# Nanobody mutations against a small peptidoglycan-associated lipoprotein

The target is a small peptidoglycan-associated lipoprotein from Bacillaceae.

Target sequence: MKSLSFVFVATFLFLTASCNPVNDSDQLELNKDIKQVVFFSDDENYKQEASYYDAIIELKKEYPAEFDKIVVISAANANRYYDLFKVKQFPAILVVHQDQVLANVNGNVTKDQIIEPLSAVLNNE

Starting nanobody, numbered sequentially along its chain: QLQLVESGGGLVQAGGSMRLSCAASRNFDYYVLGWHRQAPGKQRELVAKIVLGIKTYADSVKGRFTISRDNTKNTVYLQMNSLKVEDTAVYYCAALDPSREELYWGQGTQVTVSS

Predicted structure:
């Protein structure tokens, strides 16, 4: 009699459902082994974001690995990440490593006010 | 000075697909490109944006819409699949030159999704 096989299959499916407490579909996954650039875009202020786009273009030339993996989050979705990033002003660009924010530039700033602090943390390990 | 011309809009049944095109009058390699839409009685909203190959989408269109570009044709596209009646709007192409802070808009193309 092989009825135990069906019980094990049902139990296995039940256990796999209980092993998913993390909401992977809603959560941003960052690569903790590298410094990650995260950009919070304020979609309604295209011109206000111009300095950020100009800075990203320039920084990508010097730090291509970090900026090829840039994460862009809409300001409308930022509430999901507030506890991790503490971002209240948009647009904002951050450098994150091992769940720590190493640099945070936000609001209405010049290109150089973005490049200088980001370069400082990206030049270090 | 940069001119943007949208095309490809029209009437489509719900569940259908449509591709919008936006042709630029000159090279836009470093421009930030986007699609916005405005439904009747609503504010204009971002649909999709592309910066140096990085694409972002409004939550309402994720998984259904795809932004892309062809630099040899100076054209940006919006592929719209699984269309819903709430996607009915005028769709606008936008291009920002970030170094000059110059934002350009197309005149828009109507998309109407019927049930």
């Amino acid at each position: 009699m092989k009825s135990l096989s069906f019980v094990f299959v049902a139990t296995f499916l039940f256990l796999t459902a209980s092993c998913n407490p993390v909401n992977d579909s809603d959560q941003l996954e960052l690569n903790k082994d590298i410094k990650q650039v995260v950009f919070f875009s304020d979609d309604e202020n295209y011109k206000q974001e111009a300095s950020y786009y100009d800075a990203i273009i320039e920084l990508k030339k010097e730090y291509p690995a970090e900026f090829d993996k840039i994460v862009v989050i809409s300001a409308a979705n930022a509430n999901r990440y507030y506890d991790l990033f503490k971002v209240k002003q948009f647009p904002a660009i951050l450098v994150v490593h091992q769940d720590q924010v190493l640099a945070n530039v936000n609001g209405n700033v010049t290109k150089d006010q973005i490049i200088e602090p980001l370069s400082a943390v990206l030049n270090n390990e | 000075q940069l001119q943007l011309v949208e095309s490809g809009g029209g009437l489509v049944q719900a569940g259908g697909s449509m591709r919008l095109s936006c042709a630029a009058s000159r090279n836009f390699d470093y421009y930030v490109l986007g699609w916005h839409r405005q439904a009747p009685g609503k504010q204009r909203e971002l649909v999709a944006k592309i910066v140096l190959g990085i694409k972002t989408y409004a939550d309402s269109v994720k998984g259904r819409f795809t932004i892309s570009r062809d630099n040899t044709k100076n054209t940006v596209y919006l592929q719209m699949n699984s269309l819903k009646v709430e996607d009915t709007a005028v769709y606008y192409c936008a291009a920002l030159d970030p170094s000059r802070e110059e934002l350009y808009w197309g005149q828009g193309t109507q998309v109407t999704v019927s049930s």

Every structure and outcome here comes from comparing computed models, not from measurement.

## Nonpolar contacts in the CDR loops

Design 1. Binder L52 rests against target I56, and binder P98 against target A50, Y53 and D54. Would L52→Y/P98→R be predicted to bind less well than the starting template?

Prediction: Yes, less well. No reliable bound arrangement emerges, so contacts cannot explain the loss. The template changes only when a design improves on it.

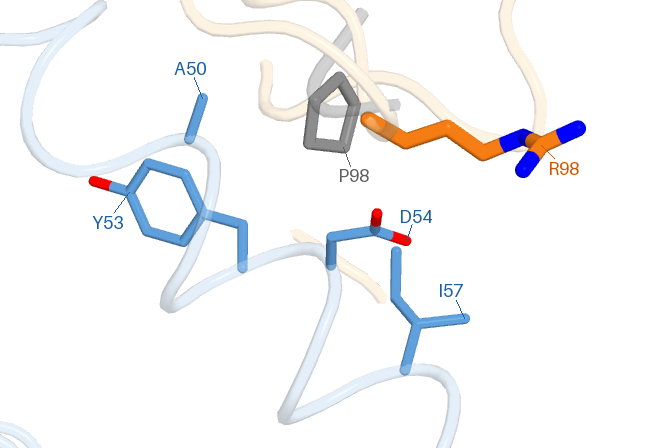
P98→R overlaid on the earlier pose, with the old side chain gray, the new one orange, and target A50, Y53, D54 and I57 blue. Dashes in these pictures mark polar contacts in a single prediction; the text goes by what most predictions agree on, which may be fewer bonds.

Design 2. Binder T56 grazes target V72, while binder L96 meets target Y46, A50 and Y53. Does T56→L/L96→F give the target a stronger predicted partner?

Prediction: Yes, a far stronger one, which becomes the template. L56 lies against target V72 and S74, and F96 adds target K47 to leucine's contacts. Both larger side chains plausibly fill space better, though their contributions are not separated here.

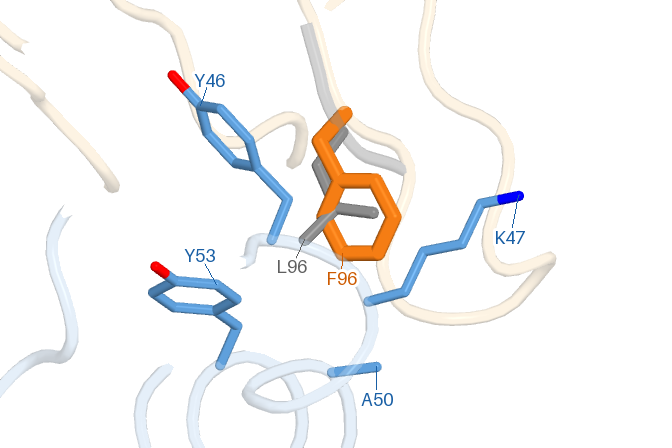
L96→F beside target Y46, K47, A50 and Y53.

Design 3. Binder L56 covers V72 and S74 on a target strand. Is the L56→V variant expected to bind less or more avidly?

Prediction: Far less avidly. Valine keeps target S74 but loses V72, and binder K49 loses its hydrogen bond to target Y53. Leucine's extra reach probably helps seat the binder.

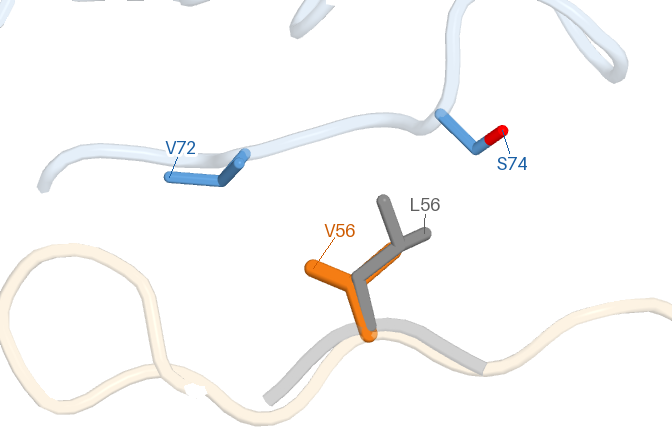
L56→V near target V72 and S74, with the old binder overlaid on the new pose.

Design 4. Binder Y30, in CDR1, leans on I57 of a target helix. Would Y30→D be expected to raise or lower binding?

Prediction: Lower it, sharply. D30 has no lasting target contact, and a new salt bridge from binder D59 to target R80 does not compensate. A short, charged side chain seems poorly suited to covering isoleucine.

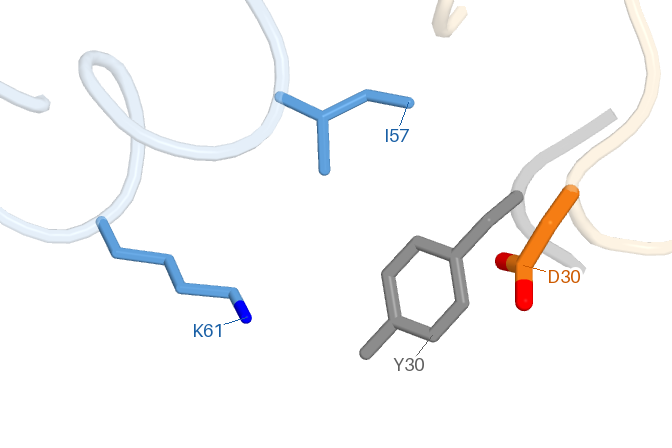
Y30→D beside target I57 and K61.

Design 5. Binder P98, in CDR3, sits against target A50, Y53 and D54. How does P98→Y affect the modelled bound state?

Prediction: It is destabilised. Tyrosine trades target D54 for I57, while binder Y30 loses I57 and binder K49 loses its links to target E49 and Y53. The bulky ring may displace its neighbours.

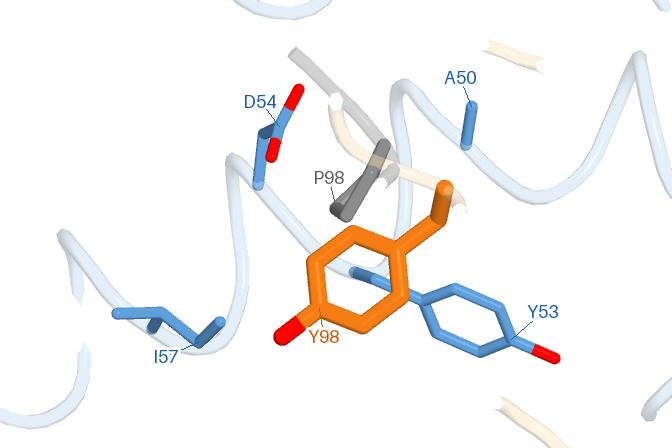
P98→Y among target A50, Y53, D54 and I57.

Design 6. Binder L56 contacts target V72 and S74, and binder A94, in CDR3, contacts target Y46. Would L56→V/A94→W be predicted to bind less well than the template?

Prediction: Yes, far less well. Both positions keep their partners, but target Y46 loses its hydrogen bond with binder H36 and its contact with binder V32. Tryptophan may crowd this spot, although L56→V is already costly alone.

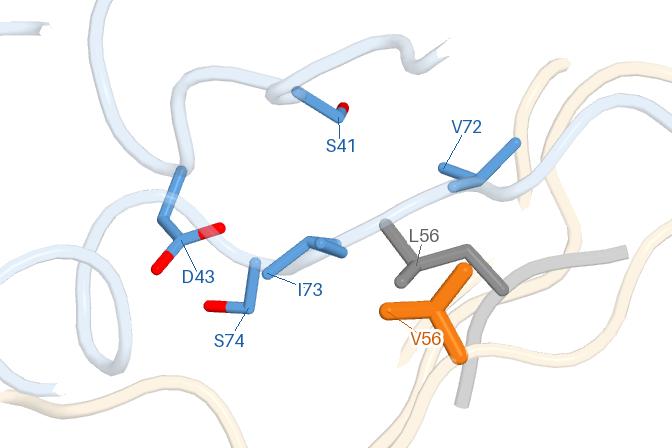
L56→V with target S41, D43, V72, I73 and S74.

## Around CDR1

Design 7. Binder D29 makes no persistent contact with the target. Does D29→E give the target a stronger predicted partner?

Prediction: Yes, a stronger one, and E29 joins the template. Glutamate carries the same charge on a longer side chain and likewise finds no steady partner, so the contacts leave this gain unexplained.

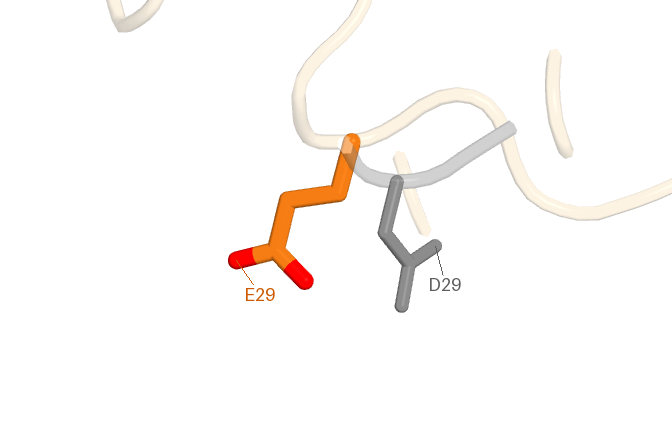
D29→E, with no target residue near enough to draw.

Design 8. In this template, binder Y30 touches target I57 and K61, while binder K55 brushes target V72. Is Y30→N/K55→T expected to bind less or more avidly?

Prediction: Less avidly. N30 only skims target I57, and T55 remains marginal at target V72. Losing the aromatic ring is a likely cause, as with Y30→D, but threonine may contribute.

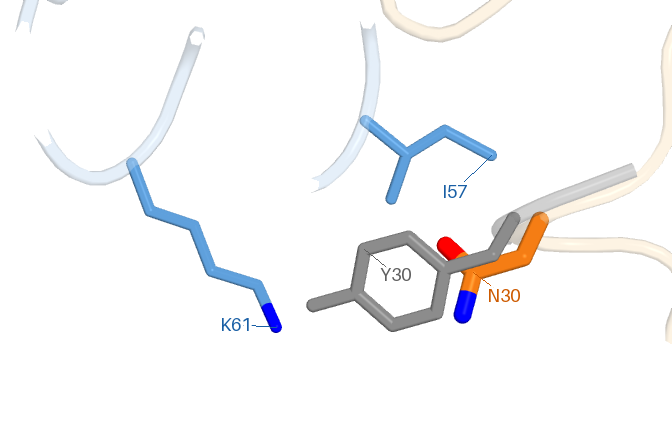
Y30→N beside target I57 and K61.

## CDR2 and CDR3 along the target's helix and strands

Design 9. Binder I54 now rests on I70 in a target loop. Would I54→L be expected to raise or lower binding?

Prediction: Lower it. Leucine reaches target I56 and V72 as well as I70, but binder K49 loses its hydrogen bond to the backbone of target D42. The different branching may shift CDR2, so touching more residues need not mean a better fit.

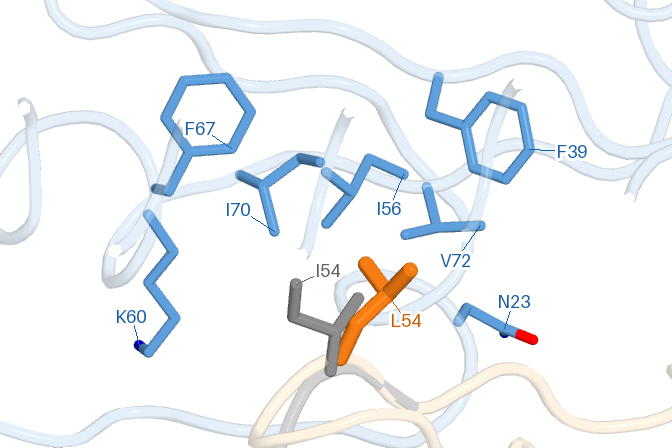
I54→L among target N23, F39, I56, K60, F67, I70 and V72.

Design 10. Binder L52 lies against target I57 and K60, and binder I54 against target I70. What is the impact of L52→D/I54→H on the modelled bound state?

Prediction: It is strongly destabilised. D52 forms a salt bridge with target K60 but leaves I57. H54 hydrogen-bonds to the backbone of target F67 and touches D68 and I70. These polar links may not repay the loss of nonpolar packing and the cost of shedding water.

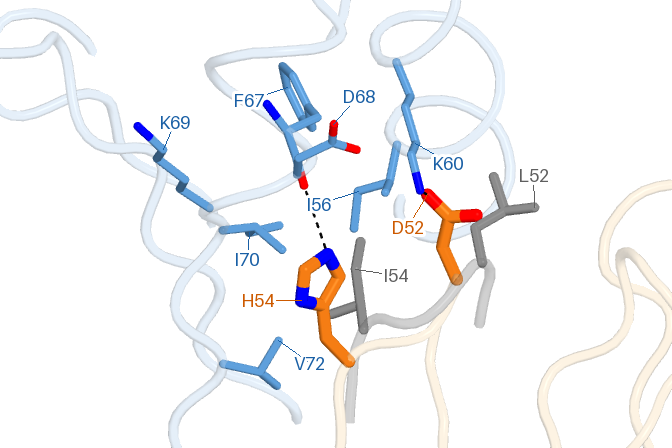
L52→D/I54→H with target residues including K60, F67, D68 and I70.

Design 11. Binder P98 meets the target helix at A50, Y53 and D54. Would P98→G be predicted to bind less well?

Prediction: Yes, far less well. Glycine loses target Y53 and scarcely reaches A50 and D54. Taken with the tyrosine result, this suggests that proline supplies both a compact packing surface and useful loop stiffness.

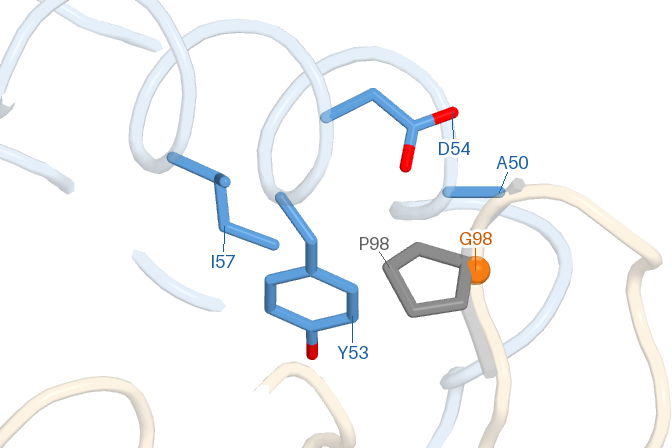
P98→G beside target A50, Y53, D54 and I57.

Design 12. Binder G53 has no regular target partner, while binder F96 contacts target Y46, K47, A50 and Y53. Does G53→V/F96→L make a stronger predicted partner?

Prediction: No, a much weaker one. V53 gains no contact, and L96 gives up target K47. Removing the ring may loosen packing, and replacing glycine may strain CDR2, but the two effects cannot be told apart.

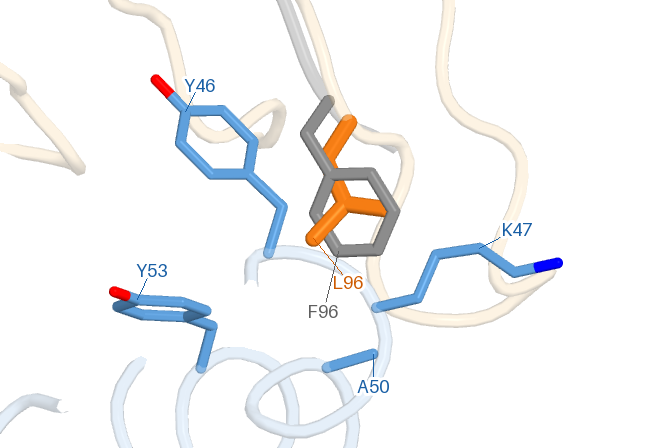
F96→L beside target Y46, K47, A50 and Y53.

Design 13. Binder K55 lightly touches target V72. Is K55→P expected to bind less or more avidly?

Prediction: Far less avidly. Proline holds no target contact, binder Y30 leaves target I57 and K61, and binder K49 loses its bond to target Y53. Proline's restricted backbone probably reshapes CDR2, with effects across the interface.

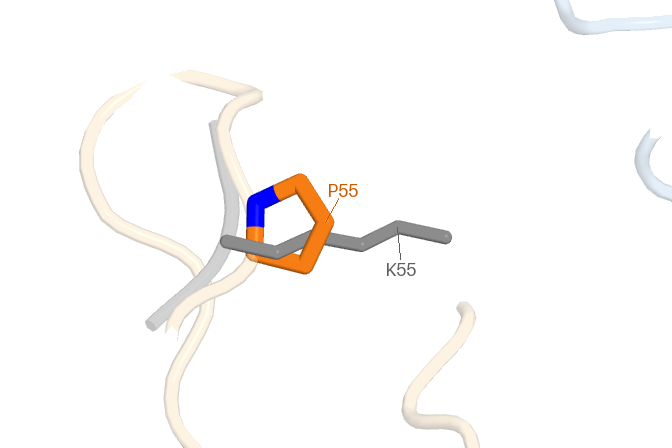
K55→P, with the old binder overlaid on the new pose and no target residue close enough to draw.

Design 14. Binder V32 touches target Y46 and Y53. Binder K49 forms a salt bridge with target E49 and hydrogen bonds with target S41, Y53 and the D42 backbone. Would V32→Q/K49→M be expected to raise or lower binding?

Prediction: Lower it greatly, with no dependable pose to inspect. Methionine lacks lysine's charged, hydrogen-donating tip, and glutamine brings a polar group to a packing site. Either could be responsible.

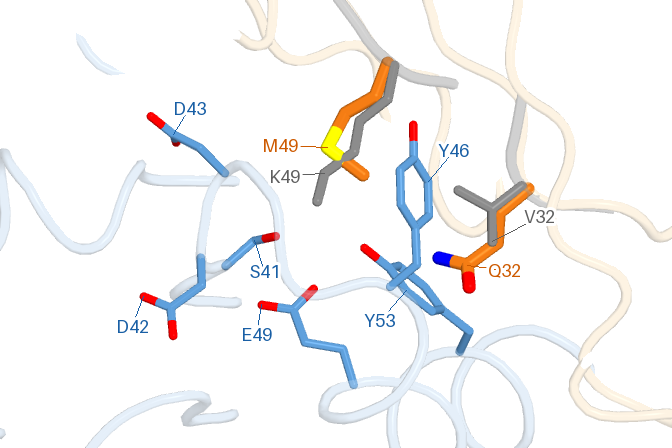
V32→Q/K49→M overlaid on the earlier pose, with target S41, D42, D43, Y46, E49 and Y53.

Design 15. Binder K55 has only its glancing contact with target V72. How does K55→R affect the modelled bound state?

Prediction: It is essentially unaltered, and the template keeps lysine. Arginine grazes the same residue, suggesting that one long, positive side chain can stand in for another here.

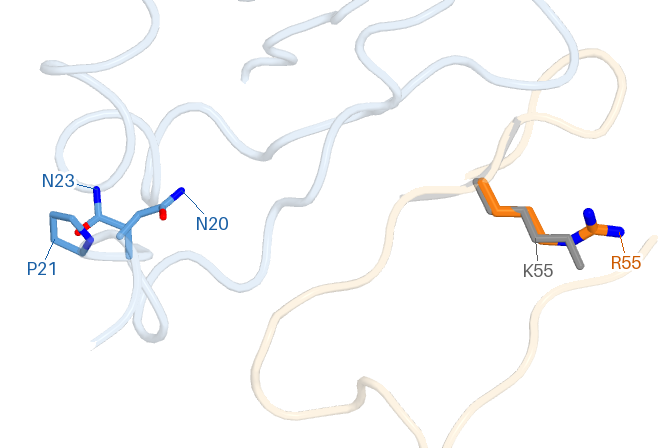
K55→R near target N20, P21 and N23.

Design 16. Binder I54 sits against target I70. Would I54→N be predicted to bind less well than the template?

Prediction: Yes, far less well. Asparagine touches target V72 instead, and binder Y30 and V51 both lose target I57. A polar amide probably suits this largely nonpolar patch poorly, which would explain a greater cost than leucine's.

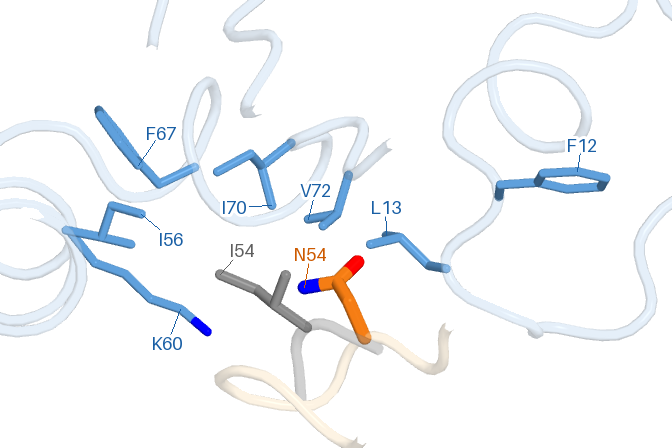
I54→N among target F12, L13, I56, K60, F67, I70 and V72.

Design 17. Binder F96 nestles among target Y46, K47, A50 and Y53. Does F96→Y give the target a stronger predicted partner?

Prediction: No, a far weaker one. Tyrosine touches the same residues, so the contacts offer no explanation. One possibility is that its hydroxyl is buried without a hydrogen-bonding partner.

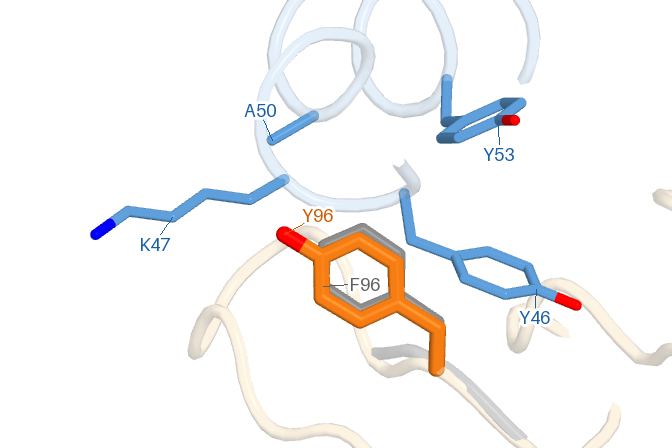
F96→Y beside target Y46, K47, A50 and Y53.

Design 18. Binder I54 contacts target I70, and binder E101, in CDR3, contacts target A50. Is I54→E/E101→D expected to bind less or more avidly?

Prediction: Much less avidly. E54 exchanges target I70 for a salt bridge with target K60, which loses its contact with binder L52. D101 moves to target K47, making a backbone hydrogen bond. Lost nonpolar packing at position 54 would fit the other substitutions there, though neither mutation is tested alone.

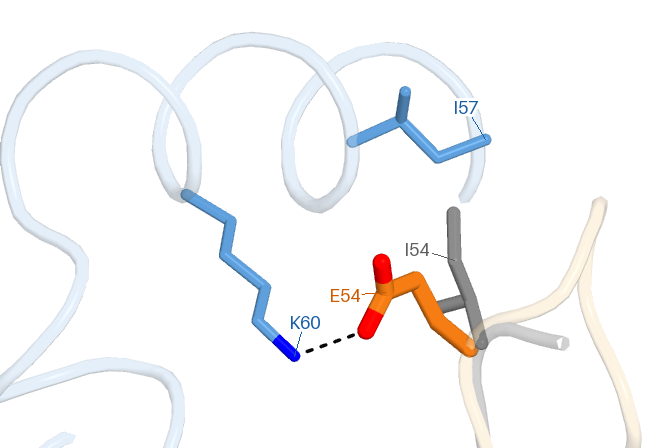
I54→E near target I57 and K60, with the old binder overlaid on the new pose.

Design 19. Binder V51, in CDR2, touches target I57. Would V51→L be expected to raise or lower binding?

Prediction: Raise it, and L51 enters the template. Leucine spans target Y53, I56 and I57, although binder Y30 loses target K61. The longer side chain appears to cover the helix's nonpolar face more fully.

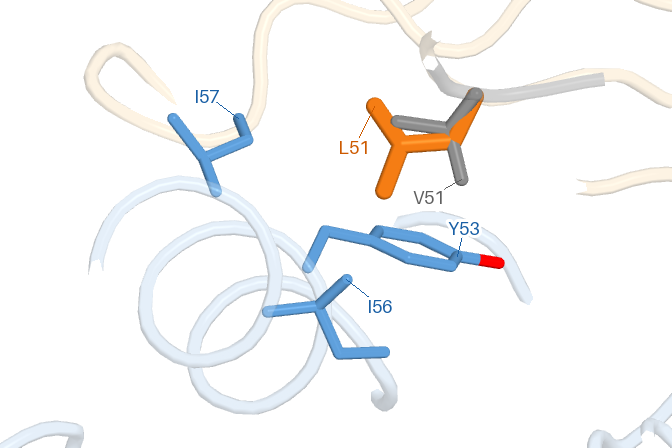
V51→L against target Y53, I56 and I57.

## The whole interface

Design 19 is the best overall. It carries D29→E/V51→L/T56→L/L96→F and is predicted to bind far better than the starting nanobody.

Its sequence: QLQLVESGGGLVQAGGSMRLSCAASRNFEYYVLGWHRQAPGKQRELVAKILLGIKLYADSVKGRFTISRDNTKNTVYLQMNSLKVEDTAVYYCAAFDPSREELYWGQGTQVTVSS

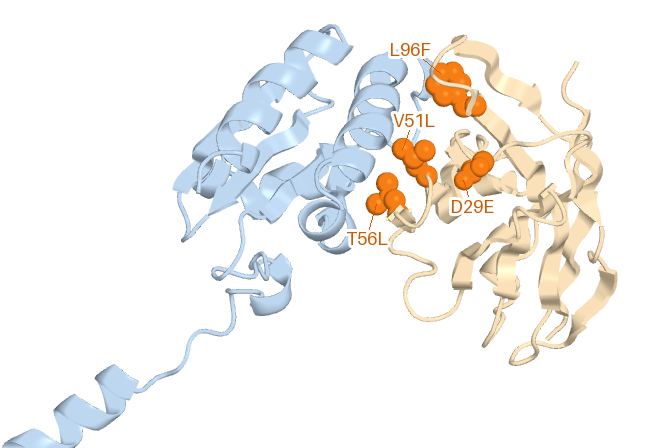
The final complex, with the target pale blue, the binder pale orange and side chains that differ from the start as orange spheres.

The predictions favor close nonpolar packing along the target's helical surface from Y46 to K60. The binder supplies it with phenylalanine at 96, proline at 98, tyrosine at 30 and leucines at 51 and 52. Nearby, they favor isoleucine at binder position 54 against target I70, and leucine at 56 against target V72 and S74.

The favored design also has polar anchors: binder K49 links to target S41, D42, E49 and Y53, while framework H36 and D59 hydrogen-bond to target Y46 and N77, respectively. None of these is tested alone. Glutamate is preferred to aspartate at binder position 29 for no evident reason, and position 55 accepts lysine or arginine.

The predictions argue against polar replacements at binder position 54, shorter side chains at 30 or 56, tyrosine at 96, glycine or tyrosine at 98, and proline at 55. In these models, designs that gain a salt bridge while giving up nonpolar packing fare worse.